Mutating a nanobody against DNA polymerase III subunit epsilon

The target was bacterial DNA polymerase III subunit epsilon: MRQVVLDTETTGLEPELNHRVIEIGCVELLNRRATGRTFHRYLNPEREIDDGALAVHGISRTDLDGQPRFADIAEELLAFLSGAELVIHNAAFDVAFLDAELARLPGEPRQVASVCQVLDTLALARELHPGQRNSLDALCKRYDVDNSARELHGALLDARILADVYLAMTGGQSALPLAEHEPARAPDGTRPARVLVRAAVPLPVPAASAEELQAHEAMLALITKVSGGRCLWANQAREASGARPQQAPEPQRSSA

The starting nanobody was: EVQLVESGGGLVQAGGSLRLSCAASGFTVSGNMAYWYRQAPGKEREWVAAIYDGGSISYADSVKGRFTISRDNSKNTVYLQMNSLKPEDTAVYYCNVMDLFRRPRPKGYWGQGTQVTVSS

All structures and binding outcomes here are predictions, with no measurements behind them.

1. Serine in place of the nanobody's Asn96 and valine in place of Lys107, both in CDR3, were predicted to impair binding severely. Asn96 had only grazed target Gly66 and Gln67, and Lys107 had only grazed target Asp63. Such light contacts did not explain why the design had no reliable bound position. The starting nanobody remained the incumbent, the design to beat.

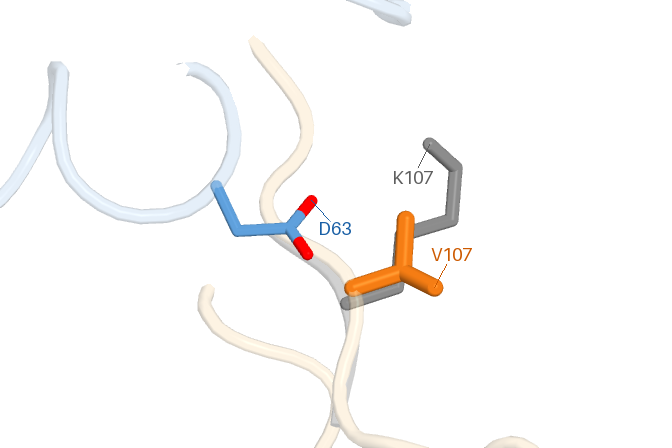
Valine in place of Lys107 near target Asp63, with the old side chain gray, the new one orange and target residues blue. Here and below, any dashes link polar atoms that lie close in one sampled model; the discussion ignores those that don't recur across predictions.

2. With asparagine in place of Tyr52 in CDR2 and histidine in place of Arg105 in CDR3, predicted binding was much weaker. Tyr52 had rested against target Arg41, while Arg105 had hydrogen-bonded to the backbone of target Gly58. No convincing complex emerged, perhaps because the smaller side chains could not reach those partners.

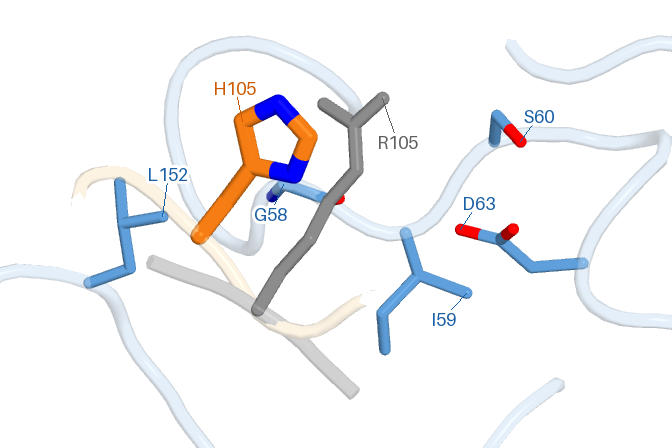
Histidine in place of Arg105, with target Gly58, Ile59 and Ser60.

3. Isoleucine in place of Val29 in CDR1 and leucine in place of Met98 in CDR3 made the nanobody less likely to bind, by the model. Neither residue at position 29 held a lasting target contact. Leu98 kept methionine's packing against target Tyr42 and added Gln67, but the nanobody's Leu100 lost touch with target His40. Branched leucine may have fitted less comfortably than flexible methionine.

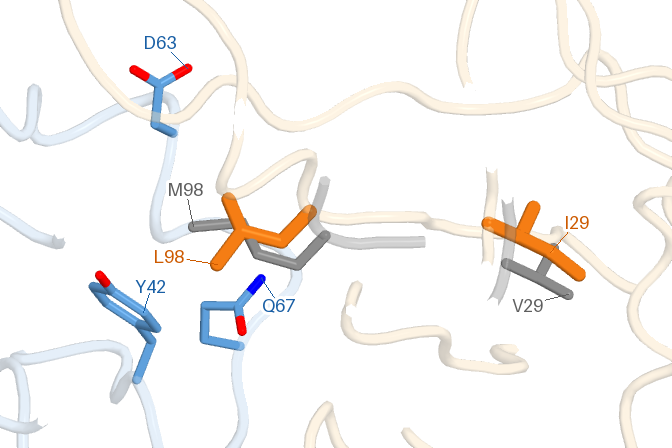
Leucine in place of Met98 and isoleucine in place of Val29, with target Tyr42, Asp63 and Gln67.

4. With serine in place of Tyr35 in CDR1 and histidine in place of Tyr52, predicted binding was stronger. Tyr35 had lain against target Gln67 and Pro68, hydrogen-bonding to the former; the small serine bonded to the Gly66 backbone instead. His52 kept a ring against target Arg41 and added a hydrogen bond. The nanobody shifted, bringing its Trp47 onto target Pro68 and its Met98 onto Gln67. Its Tyr37 switched backbone partners from target Gly66 to Asp65, and its Leu100 left target His40. Either mutation could have driven the gain, and both passed into the new incumbent.

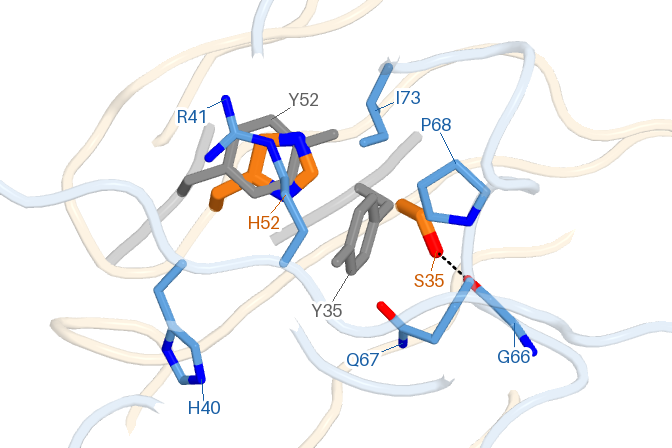
Histidine in place of Tyr52 and serine in place of Tyr35, with target Arg41, Gly66, Gln67 and Pro68.

5. Tryptophan in place of His52 and aspartate in place of Ser56, both in CDR2, were predicted to improve binding greatly. Trp52 gave up histidine's hydrogen bond, but its broad ring reached both Arg41 and Pro68 on the target. Asp56 turned serine's hydrogen bond with Arg41 into a salt bridge. The nanobody shifted again, and its Met98 left target Gln67. Offering the arginine both an aromatic face and an opposite charge plausibly helped, though the effects were not separated. This design became the incumbent.

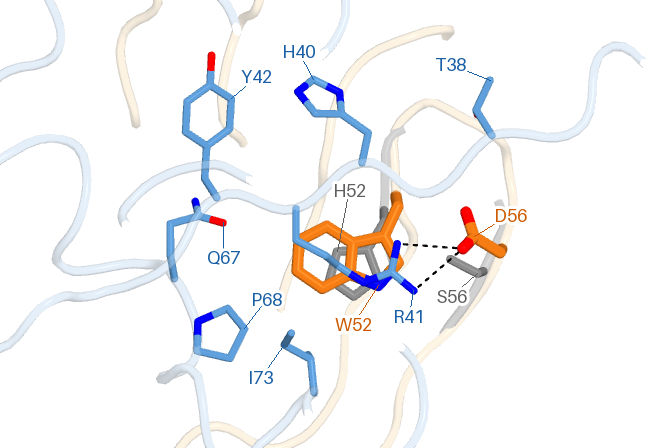
Tryptophan in place of His52 and aspartate in place of Ser56, with target Arg41 and Pro68.

6. Aspartate in place of Trp52 and arginine in place of Ser58, also in CDR2, left the nanobody far less likely to bind, by the model. It found no dependable placement. The mutations removed the ring lying against target Arg41 and Pro68, along with serine's hydrogen bond to target Glu76. Charges that looked complementary on paper apparently could not compensate.

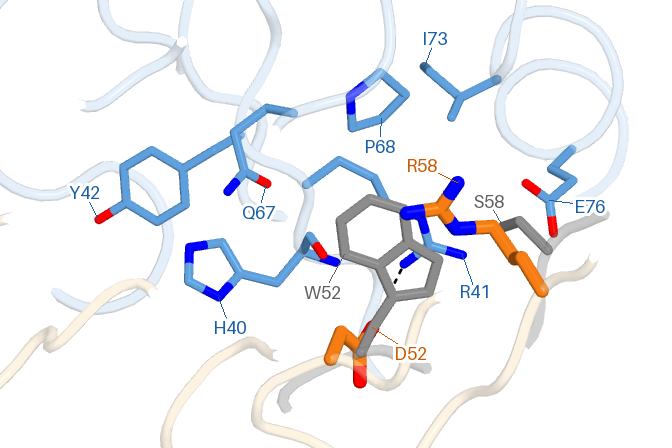
Arginine in place of Ser58 and aspartate in place of Trp52, with target Arg41, Pro68 and Glu76.

7. Threonine in place of Ser35 and serine in place of Lys107 weakened predicted binding. In the incumbent, Ser35 only brushed target Gly66, and Lys107 formed a salt bridge with target Asp63. Thr35 gained a hydrogen bond to the Gly66 backbone, but Ser107 offered Asp63 just a hydrogen bond. Losing the charge pair may have outweighed the gain.

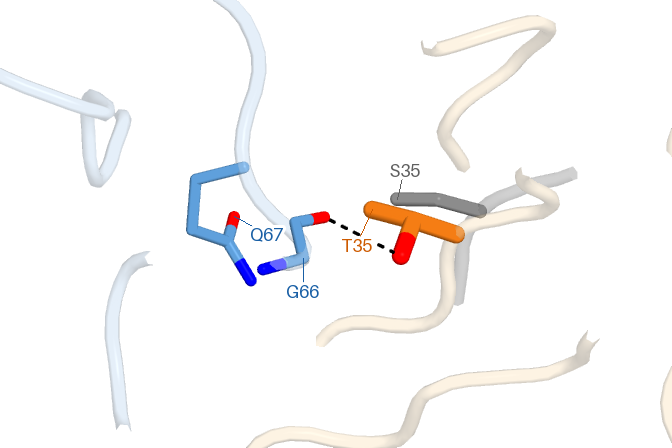
Threonine in place of Ser35, with target Gly66 and Gln67.

8. In CDR3, glutamate in place of Leu100 and alanine in place of Gly108 were predicted to impair binding sharply. Leu100 had leaned on target Tyr42, and the Gly108 backbone had hydrogen-bonded to target Asp63. The new complex was too uncertain to read. A charge may have been unwelcome at a hydrophobic contact, or alanine may have restricted the backbone.

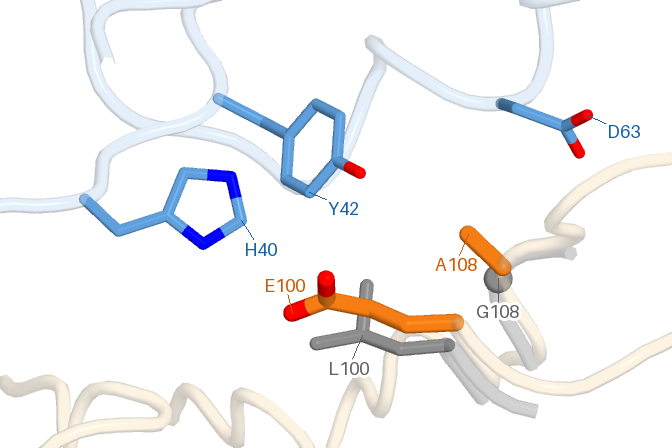
Glutamate in place of Leu100 and alanine in place of Gly108, with target His40, Tyr42 and Asp63.

9. With aspartate in place of both Asn96 and Gly108, predicted binding was far weaker. Asn96 had sat against target Gly66, and Gly108 had bonded to target Asp63. No trustworthy arrangement emerged, possibly because the added negative charges repelled the target's Asp63 and Asp65.

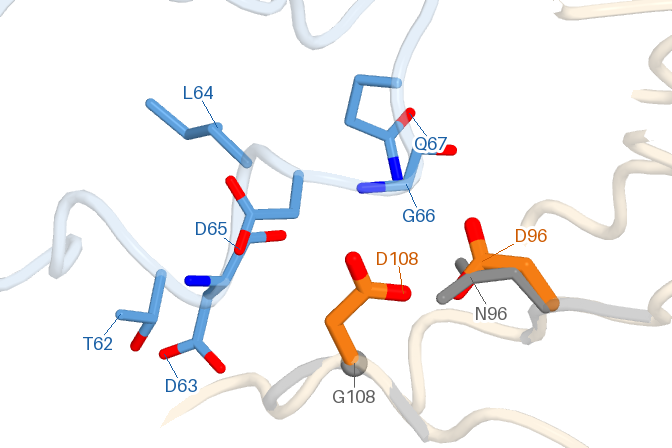
Aspartate in place of Gly108 and Asn96, overlaid on the incumbent's pose, with target Asp63, Asp65 and Gly66.

10. A design with asparagine in place of Asp53 and tryptophan in place of Asp56 was much less likely to bind, by the model. These CDR2 acids had supplied a hydrogen bond to target His40 and the salt bridge to target Arg41, respectively. The design could not be placed reliably, suggesting that this patch favored negative charge or had little room for another tryptophan.

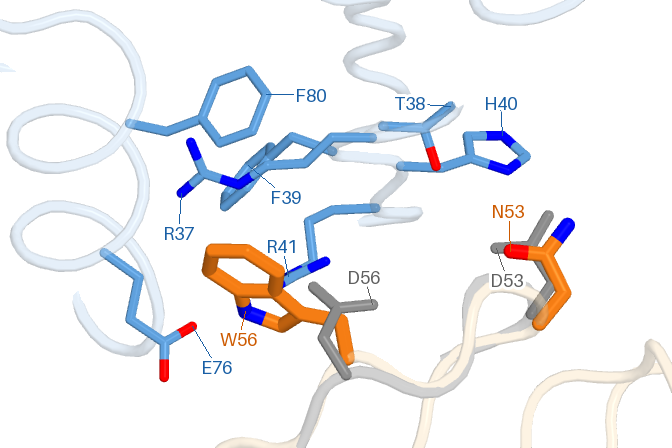
Tryptophan in place of Asp56 and asparagine in place of Asp53, overlaid on the incumbent's pose, with target His40 and Arg41.

11. Arginine in place of Ser58 and methionine in place of Leu100 made predicted binding much weaker. The old residues had engaged target Glu76 and Tyr42, respectively; the new contacts could not be assigned. Arginine may have been too bulky for the serine's spot, as in design 6, but it was never tried alone.

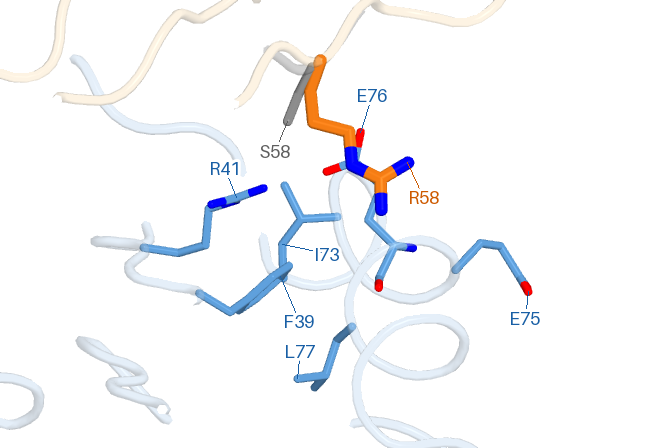
Arginine in place of Ser58, overlaid on the incumbent's pose, with target Arg41, Ile73 and Glu76.

12. Valine in place of Leu100 and tyrosine in place of Pro106 were predicted to impair binding heavily. In CDR3, Leu100 had met target Tyr42 and Pro106 had nestled against target Ile59. No credible complex formed. Valine's shorter reach or the loss of proline's rigidity could have unsettled the loop.

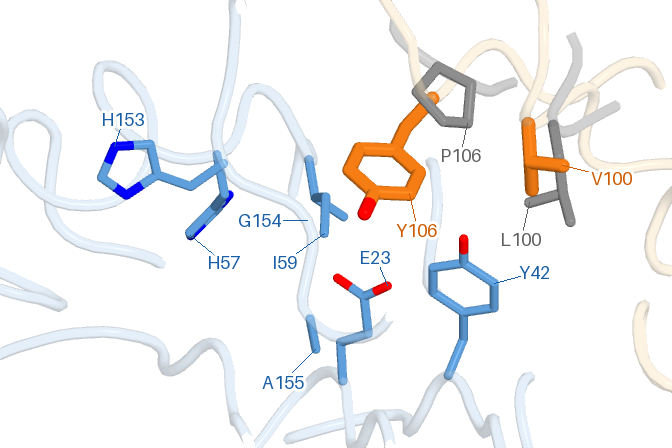
Tyrosine in place of Pro106 and valine in place of Leu100, with target Tyr42, His57 and Ile59.

13. With aspartate in place of Tyr59 in CDR2 and phenylalanine in place of Leu100, predicted binding was far weaker. Tyr59 had skimmed target Glu76, whereas Asp59 made no consistent contact. Phe100 still met target Tyr42, but the nanobody's Pro106 came away from target Ile59. The larger ring may have displaced CDR3, or the new acid may have been repelled by Glu76.

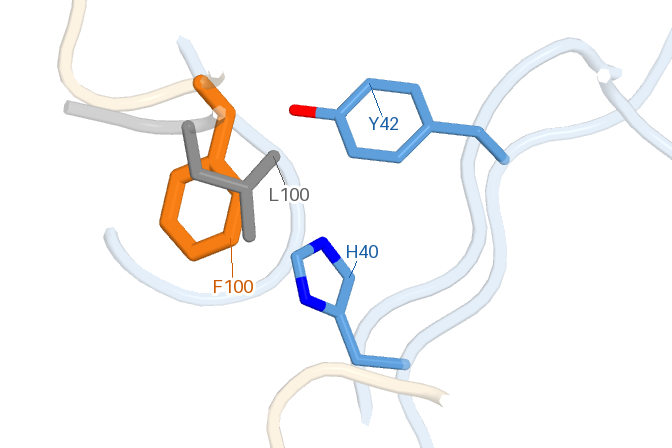
Phenylalanine in place of Leu100, with target His40 and Tyr42.

14. Valine in place of Pro106 and arginine in place of Lys107 made the nanobody far less likely to bind, by the model. The original pair had provided packing against target Ile59 and the salt bridge to target Asp63. Although hydrophobicity and charge were preserved, the design had no clear bound position, hinting that shape mattered too.

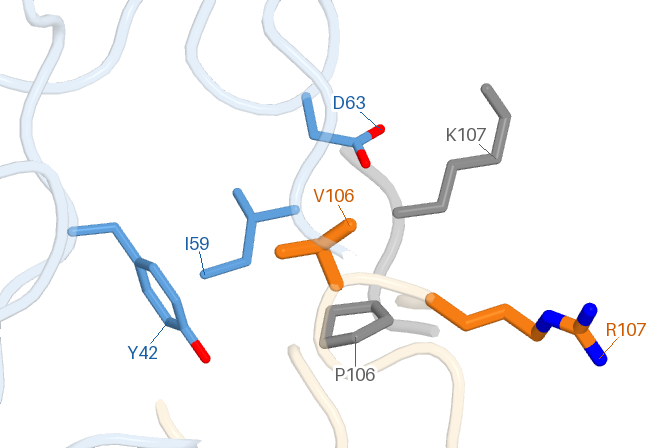
Valine in place of Pro106 and arginine in place of Lys107, with target Tyr42, Ile59 and Asp63.

15. Asparagine in place of Met33 in CDR1 and proline in place of Lys107 were predicted to impair binding greatly. Met33 had stretched across target His40, Arg41 and Tyr42, while the shorter, polar asparagine only grazed Tyr42 and Gln67. Pro107 scarcely reached target Asp63 and could form no salt bridge. Either loss could have been costly.

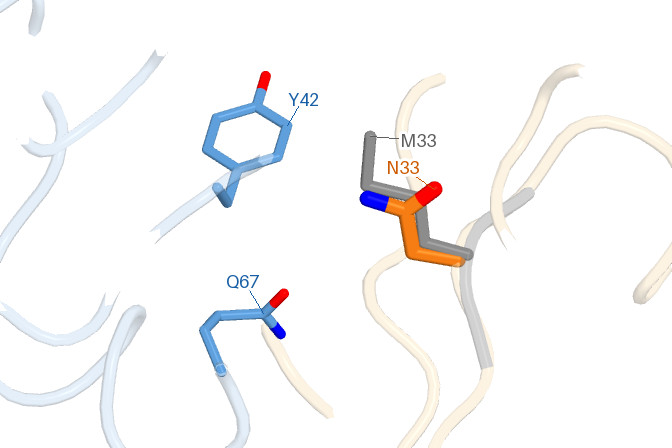
Asparagine in place of Met33, with the incumbent overlaid on the new pose beside target Tyr42 and Gln67.

Design 5 was the best overall, carrying Ser35, Trp52 and Asp56, with much stronger predicted binding than the starting nanobody: EVQLVESGGGLVQAGGSLRLSCAASGFTVSGNMASWYRQAPGKEREWVAAIWDGGDISYADSVKGRFTISRDNSKNTVYLQMNSLKPEDTAVYYCNVMDLFRRPRPKGYWGQGTQVTVSS

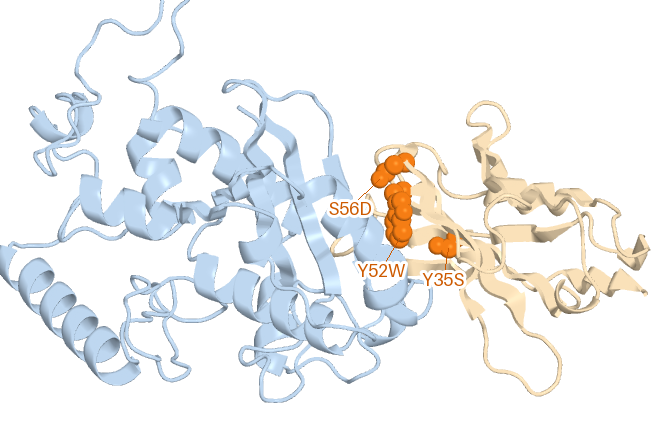
The final complex, with the target pale blue, the nanobody pale orange and side chains that differ from the start as orange spheres.

The predictions favored a binder that met target Arg41 with a broad aromatic ring at position 52 and an acid at 56. Nearby, the nanobody's Asp53 and small, polar Ser58 hydrogen-bonded to target His40 and Glu76, while its hydrophobic Met33, Met98 and Leu100 gathered around target Tyr42. In CDR3, Arg105 held the backbone of target Gly58, Pro106 covered target Ile59, and Lys107 and Gly108 engaged target Asp63. The framework aromatics Tyr37, Trp47 and Trp110 lined the target stretch from Asp65 to Pro68, alongside the nanobody's small Ser35 and neutral Asn96.

The predictions disfavored designs that lost the ring at binder position 52, the CDR2 acids or Lys107, put arginine at 58, added acids to CDR3, or replaced Pro106 or the hydrophobic residues around target Tyr42, even conservatively. Because every mutation came with a partner, these preferences for individual positions remain inferences.